Biochemist: What is the target?

Structural biologist: The PpiC domain of the foldase PrsA from Clostridium kluyveri. The site combines several strands with neighbouring loops, and the binder, a 91-residue miniprotein, meets it mainly through its second and third helices. The structures and binding effects we discuss, however plausible, are computed rather than measured.

Biochemist: The target sequence is: PNKMHLAHILVKTEDEAKKVKKRLDDGEDFAKVAKEVSQDTASKDNGGDLGTVNYDNSGYDADFMAGALALKEGAISAPVKSSFGYHIIKCIK

The starting binder is: MRRSREEVERAFEEIVREAEREVERRVRQLARQYPDEDELKNQLFQFMSLLSMSLLPRLYDIARSDEEGDALADRLVEHIKAAVRRELRKQ

A model of the two together, with the target as the first chain:
Amino acid sequence: PNKMHLAHILVKTEDEAKKVKKRLDDGEDFAKVAKEVSQDTASKDNGGDLGTVNYDNSGYDADFMAGALALKEGAISAPVKSSFGYHIIKCIK
Amino acid sequence: MRRSREEVERAFEEIVREAEREVERRVRQLARQYPDEDELKNQLFQFMSLLSMSLLPRLYDIARSDEEGDALADRLVEHIKAAVRRELRKQ
């Protein structure tokens, strides 16, 4: 489908992103981690939630979208580099 | 090279003014494009996230430390949210 409900955590470095991924793989809550570490201050207090993203209105760059499109529902990405830094992306739906 | 506190504040105020102008333009555009309230909220949130992230490099460039850059980012988001609310009341 051309729409996905996404959340993300933005950090400055790949090493920070790897640490975030490890915490999430170890079972920490995505929203809690987003609030603690995300550099996207607009979304961090709402669990990193980006809402429903679709192709015809996406402002996210190609690398971000490629990482997101590879995810199944509930999955969390490896670190994804974009012009903003490094993302850990969750496909909520 | 190194900025004074006053120079950081002036540069930050310019970034805020630029962000507020973009909010005014974009909120009007989105409100016309998305008459459905739920879809408009979705689009406004994505816009705020993209705008704030796009300005992060400039915030950290003017900041004298990472801690100051973090504080400027928090302050910027509050300005963006306030500007969005203000523009929505006009619609």

Is V77G predicted to weaken binding?

Structural biologist: No, it is predicted to strengthen it. Val77, on the binder's third helix, rests against target Thr41 and Ala42, whereas glycine only grazes Thr41. Binder Ala73 gains a backbone hydrogen bond to Thr41, Asp70 pairs with target Lys12, and Met53 reaches target Tyr60. Removing the side chain may let the helix settle closer. This becomes the running best.

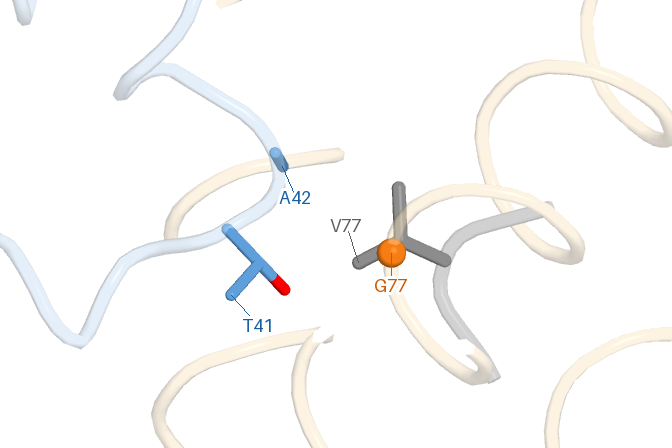
V77G beside target Thr41 and Ala42, with the old side chain gray, the new residue orange and the target's residues blue. Dashes in these pictures mark polar contacts in a single prediction; the text counts only contacts that most of the models share.

Biochemist: With S52Y, is the binder expected to become less sticky?

Structural biologist: Yes, far less sticky in the prediction. Ser52, on the second helix, lightly brushes target Asp40, Thr41 and Ala42. With tyrosine, no reliable bound arrangement emerges, perhaps because the ring has too little room. Serine stays.

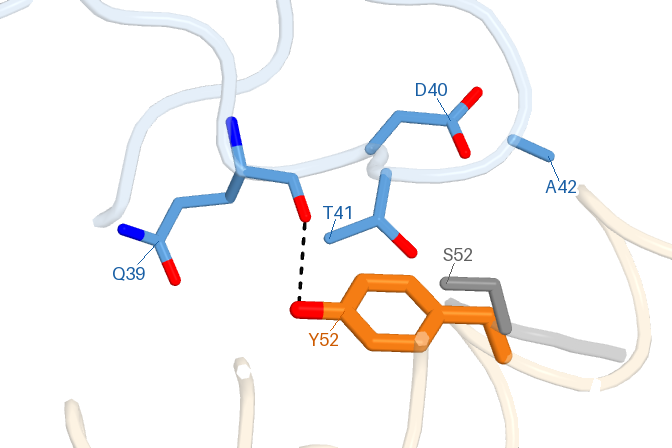
S52Y near target Gln39, Asp40, Thr41 and Ala42.

Biochemist: Any predicted benefit from L50Q with M53F?

Structural biologist: None, the pair is a large predicted liability and is dropped. Both sit on the second helix. Leu50 lies against target Gly59, Tyr60 and Phe84, and Met53 against His8, Leu10, Asp40, Tyr60 and Phe84. The mutant cannot be placed confidently. Added polarity or a rigid ring could each disturb this largely hydrophobic patch.

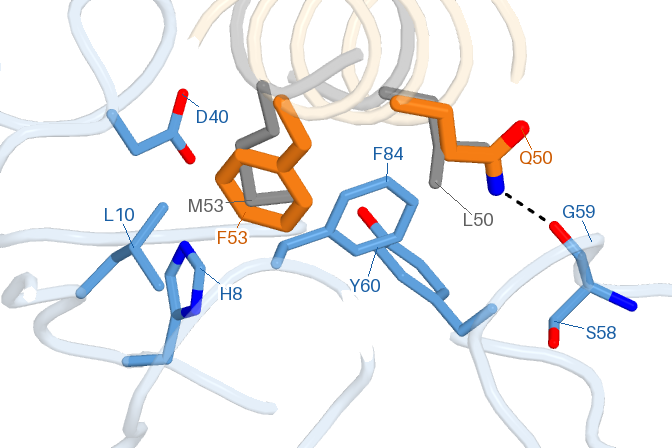
L50Q and M53F with target His8, Leu10, Tyr60 and Phe84.

Biochemist: How would you characterise the impact of Q46N on the bound state?

Structural biologist: The modelled bound state is stabilised. Gln46, on the second helix, hydrogen-bonds to the backbone of target Leu50 and Thr52. Asparagine, one carbon shorter, bonds to target Tyr60 and makes a backbone-to-backbone bond with target Leu50, while binder Asn42 makes one with Thr52. The shorter residue may let the main chains approach. It joins the running best.

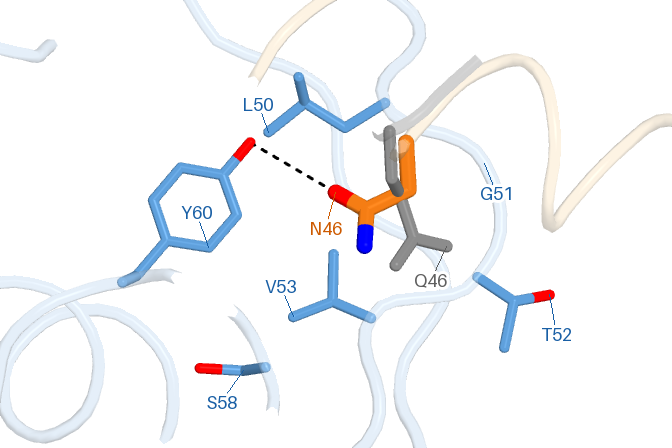
Q46N with target Leu50, Thr52 and Tyr60.

Biochemist: Should we expect F45Q with S52A to weaken binding?

Structural biologist: No, predicted binding strengthens, and both are kept. Phe45, on the second helix, leans on target Asp49 and Gly51. Glutamine keeps those contacts, adds target Leu50, and hydrogen-bonds to the backbone of Ala42 and Asp49, which a phenyl ring cannot do. Binder Ala52, like serine, hardly meets the target. The new bonds are a plausible cause, but neither change appears alone.

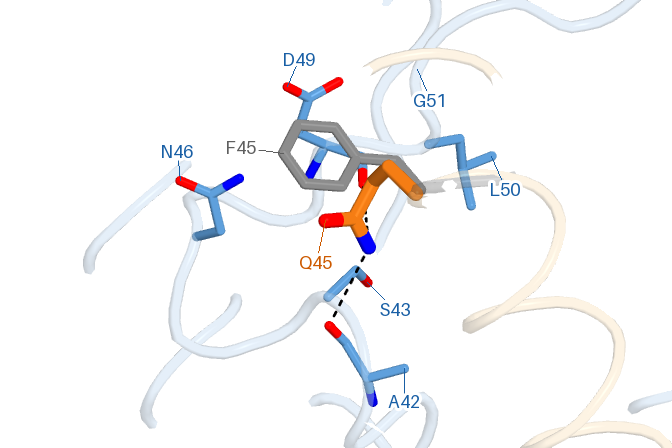
F45Q among target Ala42, Asp49, Leu50 and Gly51.

Biochemist: Does the model make the binder less sticky with Q43S and D70Q?

Structural biologist: Yes, it is predicted to be less sticky. Gln43, on the second helix, skims target Thr52 and Asn54, and serine makes no lasting contact. On the third helix, neutral Gln70 gives up aspartate's salt bridge to target Lys12. Binder Asn42 also loses its backbone bond to Thr52. Either change could be responsible, and neither is kept.

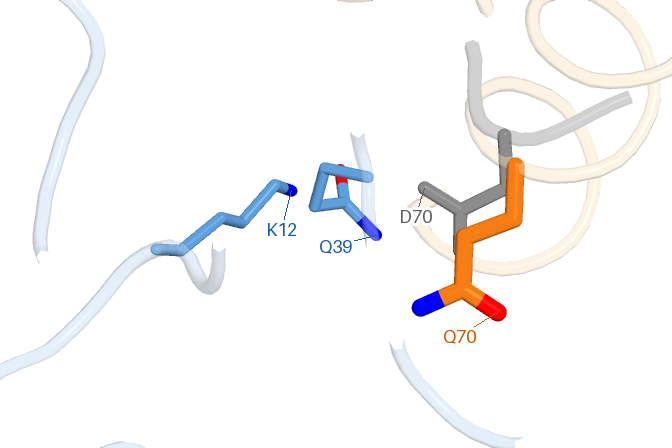
D70Q near target Lys12 and Gln39.

Biochemist: Is there a computed benefit from N42H with L50E?

Structural biologist: No, they are a predicted liability, so the running best stands. On the second helix, His42 trades asparagine's backbone-to-backbone bond with target Thr52 for other hydrogen bonds to it, and reaches His5. Glu50 bonds to the backbone of target Gly59 but loses leucine's contact with Phe84. A charge beside aromatic rings may cost more than the new bonds return, though the two effects cannot be separated.

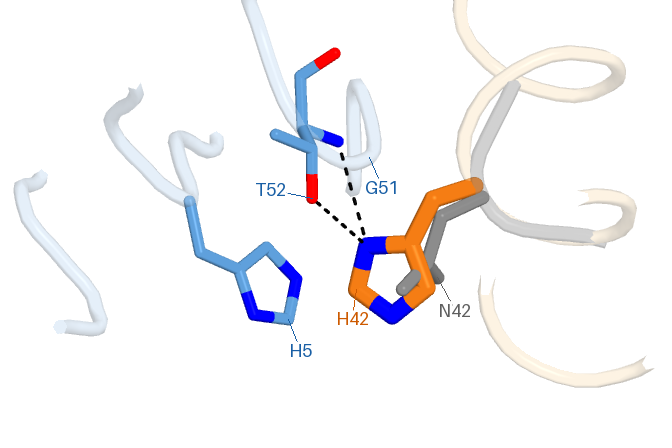
N42H with target His5, Gly51 and Thr52.

Biochemist: What do Q45K and D74E do to the bound state?

Structural biologist: They are predicted to stabilise it. Binder Lys45 replaces glutamine's hydrogen bonds with a salt bridge to target Asp49, still lying along target Leu50 and Gly51. Glu74, on the third helix, keeps aspartate's bridge to target Lys44 and adds contact with Thr41, although it nears the like-charged Asp45. Binder Asn46 gains a bond to the Ser58 backbone, while Lys81 loses a bridge to target Asp45. Charge pairing and longer reach may both help. Both changes carry forward.

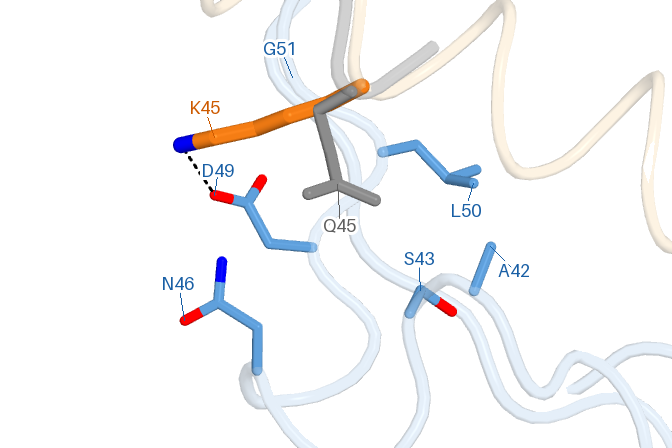
Q45K with target Asp49, Leu50 and Gly51.

Biochemist: Does K81E weaken predicted binding?

Structural biologist: Yes, the prediction is weaker, so lysine stays. Lys81, on the third helix, only fleetingly meets target Thr41, Ala42 and Asp45, and glutamate has no steady contact. Direct contacts explain little here. Binder Glu74 and Glu78 already lie near target Asp45 in the running best, so another acid may be unwelcome, even though Glu78 moves away in the mutant.

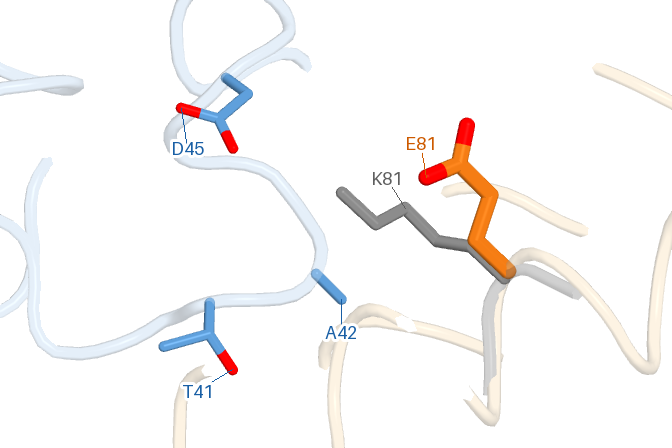
K81E near target Thr41, Ala42 and Asp45.

Biochemist: With L50D, would the modelled binder be less sticky?

Structural biologist: Yes, much less sticky by prediction. Leucine covers target Gly59, Tyr60 and Phe84, while short, charged aspartate scarcely reaches them. Binder Asn46 also loses its bond to Ser58, and Leu56 its contact with Gln39. This single change suggests that the patch needs a nonpolar partner, consistent with the glutamine and glutamate mutants. Leucine remains.

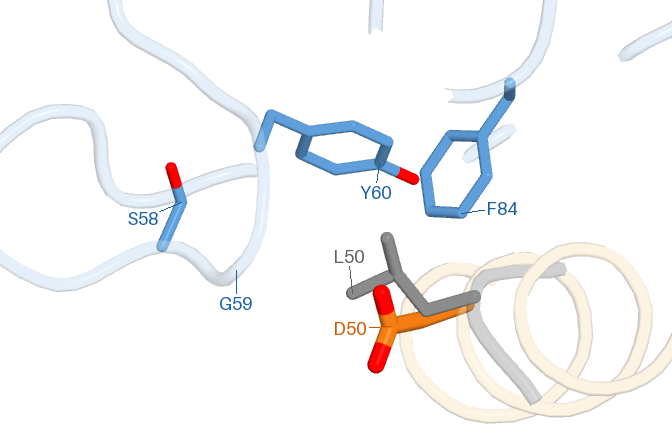
L50D facing target Gly59, Tyr60 and Phe84.

Biochemist: Any expected gain from A73H?

Structural biologist: None, it is a large predicted setback and is discarded. Ala73, on the third helix, hydrogen-bonds through its backbone to target Thr41. Histidine keeps that bond, presses against Thr41 and bonds to the Gln39 backbone, but binder Leu56 loses Gln39. The added contacts don't explain the result. Possibly the ring crowds a close approach.

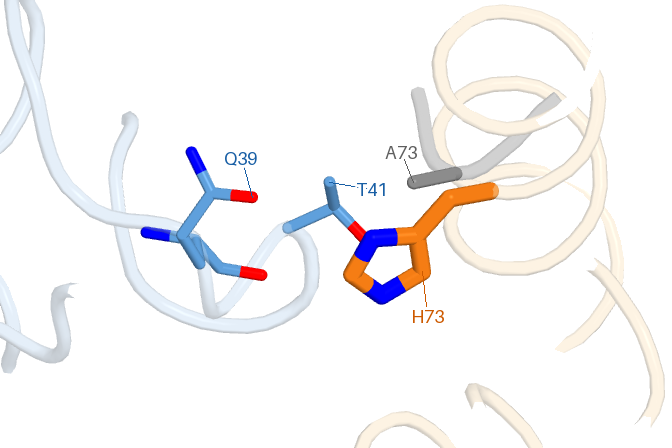
A73H beside target Gln39 and Thr41.

Biochemist: How does the bound state respond to E39L with S49D?

Structural biologist: It is strongly destabilised in the prediction, with no trustworthy placement. On the second helix, Glu39 forms a salt bridge with target Lys3, and Ser49 hydrogen-bonds to target Asp40. Leucine cannot make that bridge, and aspartate would set one acid against another. Either could matter, and neither is adopted.

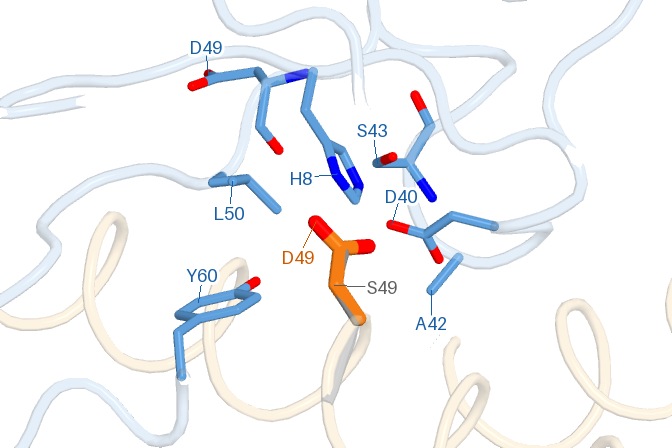
S49D, laid onto the earlier design's pose, near target His8, Asp40 and Ala42.

Biochemist: Are L56Y and Y60R expected to weaken binding?

Structural biologist: Yes, greatly, according to the prediction. On the second helix, Leu56 rests on target Gln39, while the binder's Tyr60 lies against Lys12 and hydrogen-bonds to Gln39. The mutant has no dependable bound structure. Tyrosine might crowd Gln39, or arginine might repel Lys12. The running best is unchanged.

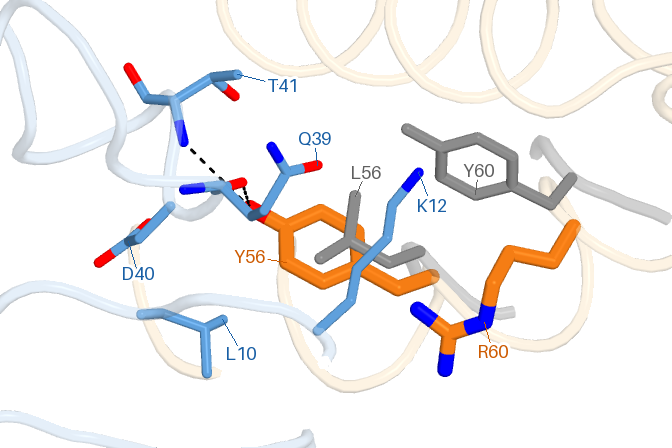
L56Y and Y60R with target Lys12 and Gln39.

Biochemist: Do K45R and M53F leave the binder less sticky in the model?

Structural biologist: Yes, far less sticky as modelled, so both are set aside. Binder Lys45 pairs with target Asp49, and Met53 nestles among His8, Leu10, Asp40, Tyr60 and Phe84. No convincing complex emerges for the mutant. Arginine preserves the charge, and both mutants with Phe53 fare badly, so I suspect the ring, though it never appears alone.

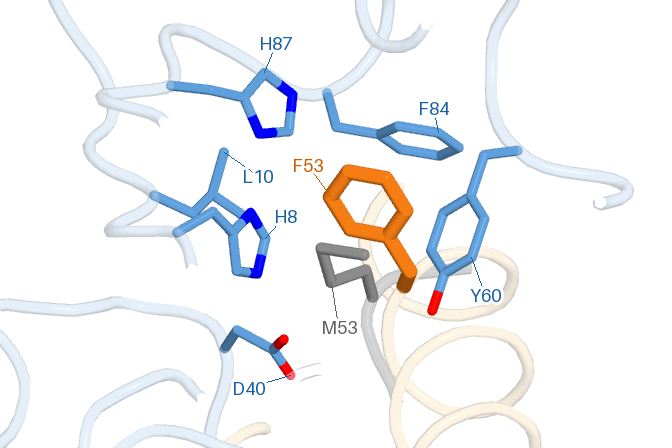
M53F among target His8, Leu10, Asp40, Tyr60 and Phe84.

Biochemist: Any predicted advantage from A52Y?

Structural biologist: None, it is a large predicted liability, and alanine stays. Binder Ala52 just brushes target Asp40 and Ala42. Tyrosine presses on both and hydrogen-bonds to Thr41 and the Gln39 backbone. However, binder Leu56 loses Gln39, and Glu74 loses Thr41 and its bridge to Lys44. Together with S52Y, this suggests that bulk here displaces useful contacts nearby.

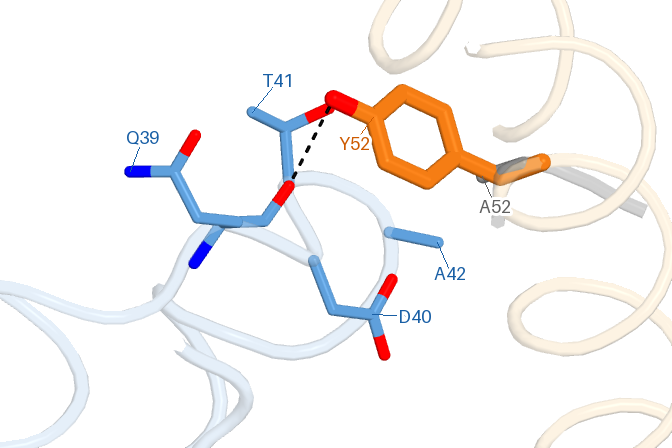
A52Y against target Gln39, Asp40, Thr41 and Ala42.

Biochemist: How would you describe the effect of K45S with M53D on the bound state?

Structural biologist: The computed bound state is greatly destabilised, and its geometry is uncertain. Serine cannot make binder Lys45's bridge to target Asp49. Aspartate would replace Met53's nonpolar packing with a charge near target Leu10, Phe84 and the acidic Asp40. Both are plausible causes, and neither is retained.

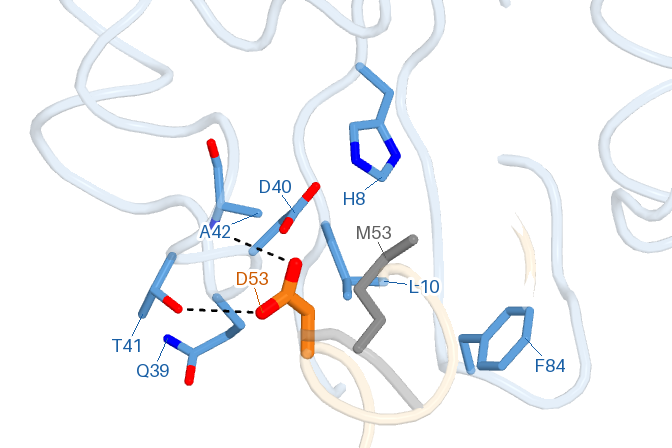
M53D near target His8, Leu10, Asp40 and Phe84.

Biochemist: Which design is best overall?

Structural biologist: The one carrying F45K, Q46N, S52A, D74E and V77G relative to the start. It is predicted to bind far better, with a confidently modelled interface.

Its sequence is: MRRSREEVERAFEEIVREAEREVERRVRQLARQYPDEDELKNQLKNFMSLLAMSLLPRLYDIARSDEEGDALAERLGEHIKAAVRRELRKQ

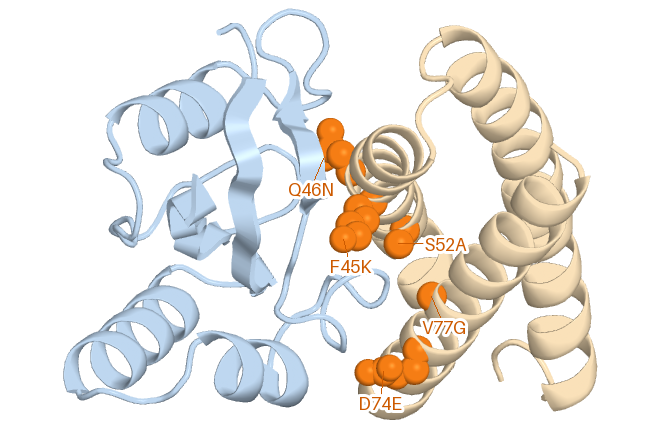
The final complex, with the target pale blue, the binder pale orange and the side chains that differ from the start as orange spheres.

Biochemist: What does this target want from a binder?

Structural biologist: The predictions favor a nonpolar centre: binder Leu50 against target Gly59, Tyr60 and Phe84, and flexible Met53 beside His8, Leu10 and Phe84. Around it they favor short, polar Asn46 near the target backbone, and small residues at binder positions 52, 73 and 77, facing the target's Asp40 to Ala42 loop.

The favored design also pairs binder Lys45 with target Asp49, Glu74 with Lys44 and Glu39 with Lys3. Binder Ser49 bonds to Asp40, Asn42 to Thr52, and Leu56 and Tyr60 engage Gln39. Support for these individual choices is less direct, because they change only in pairs.

The predictions disfavor acids at binder positions 50 and 81, rings at 52 and 73, and probably a ring or an acid at 53. Beside that target loop, they favor leaving room over adding contacts with a bulky side chain.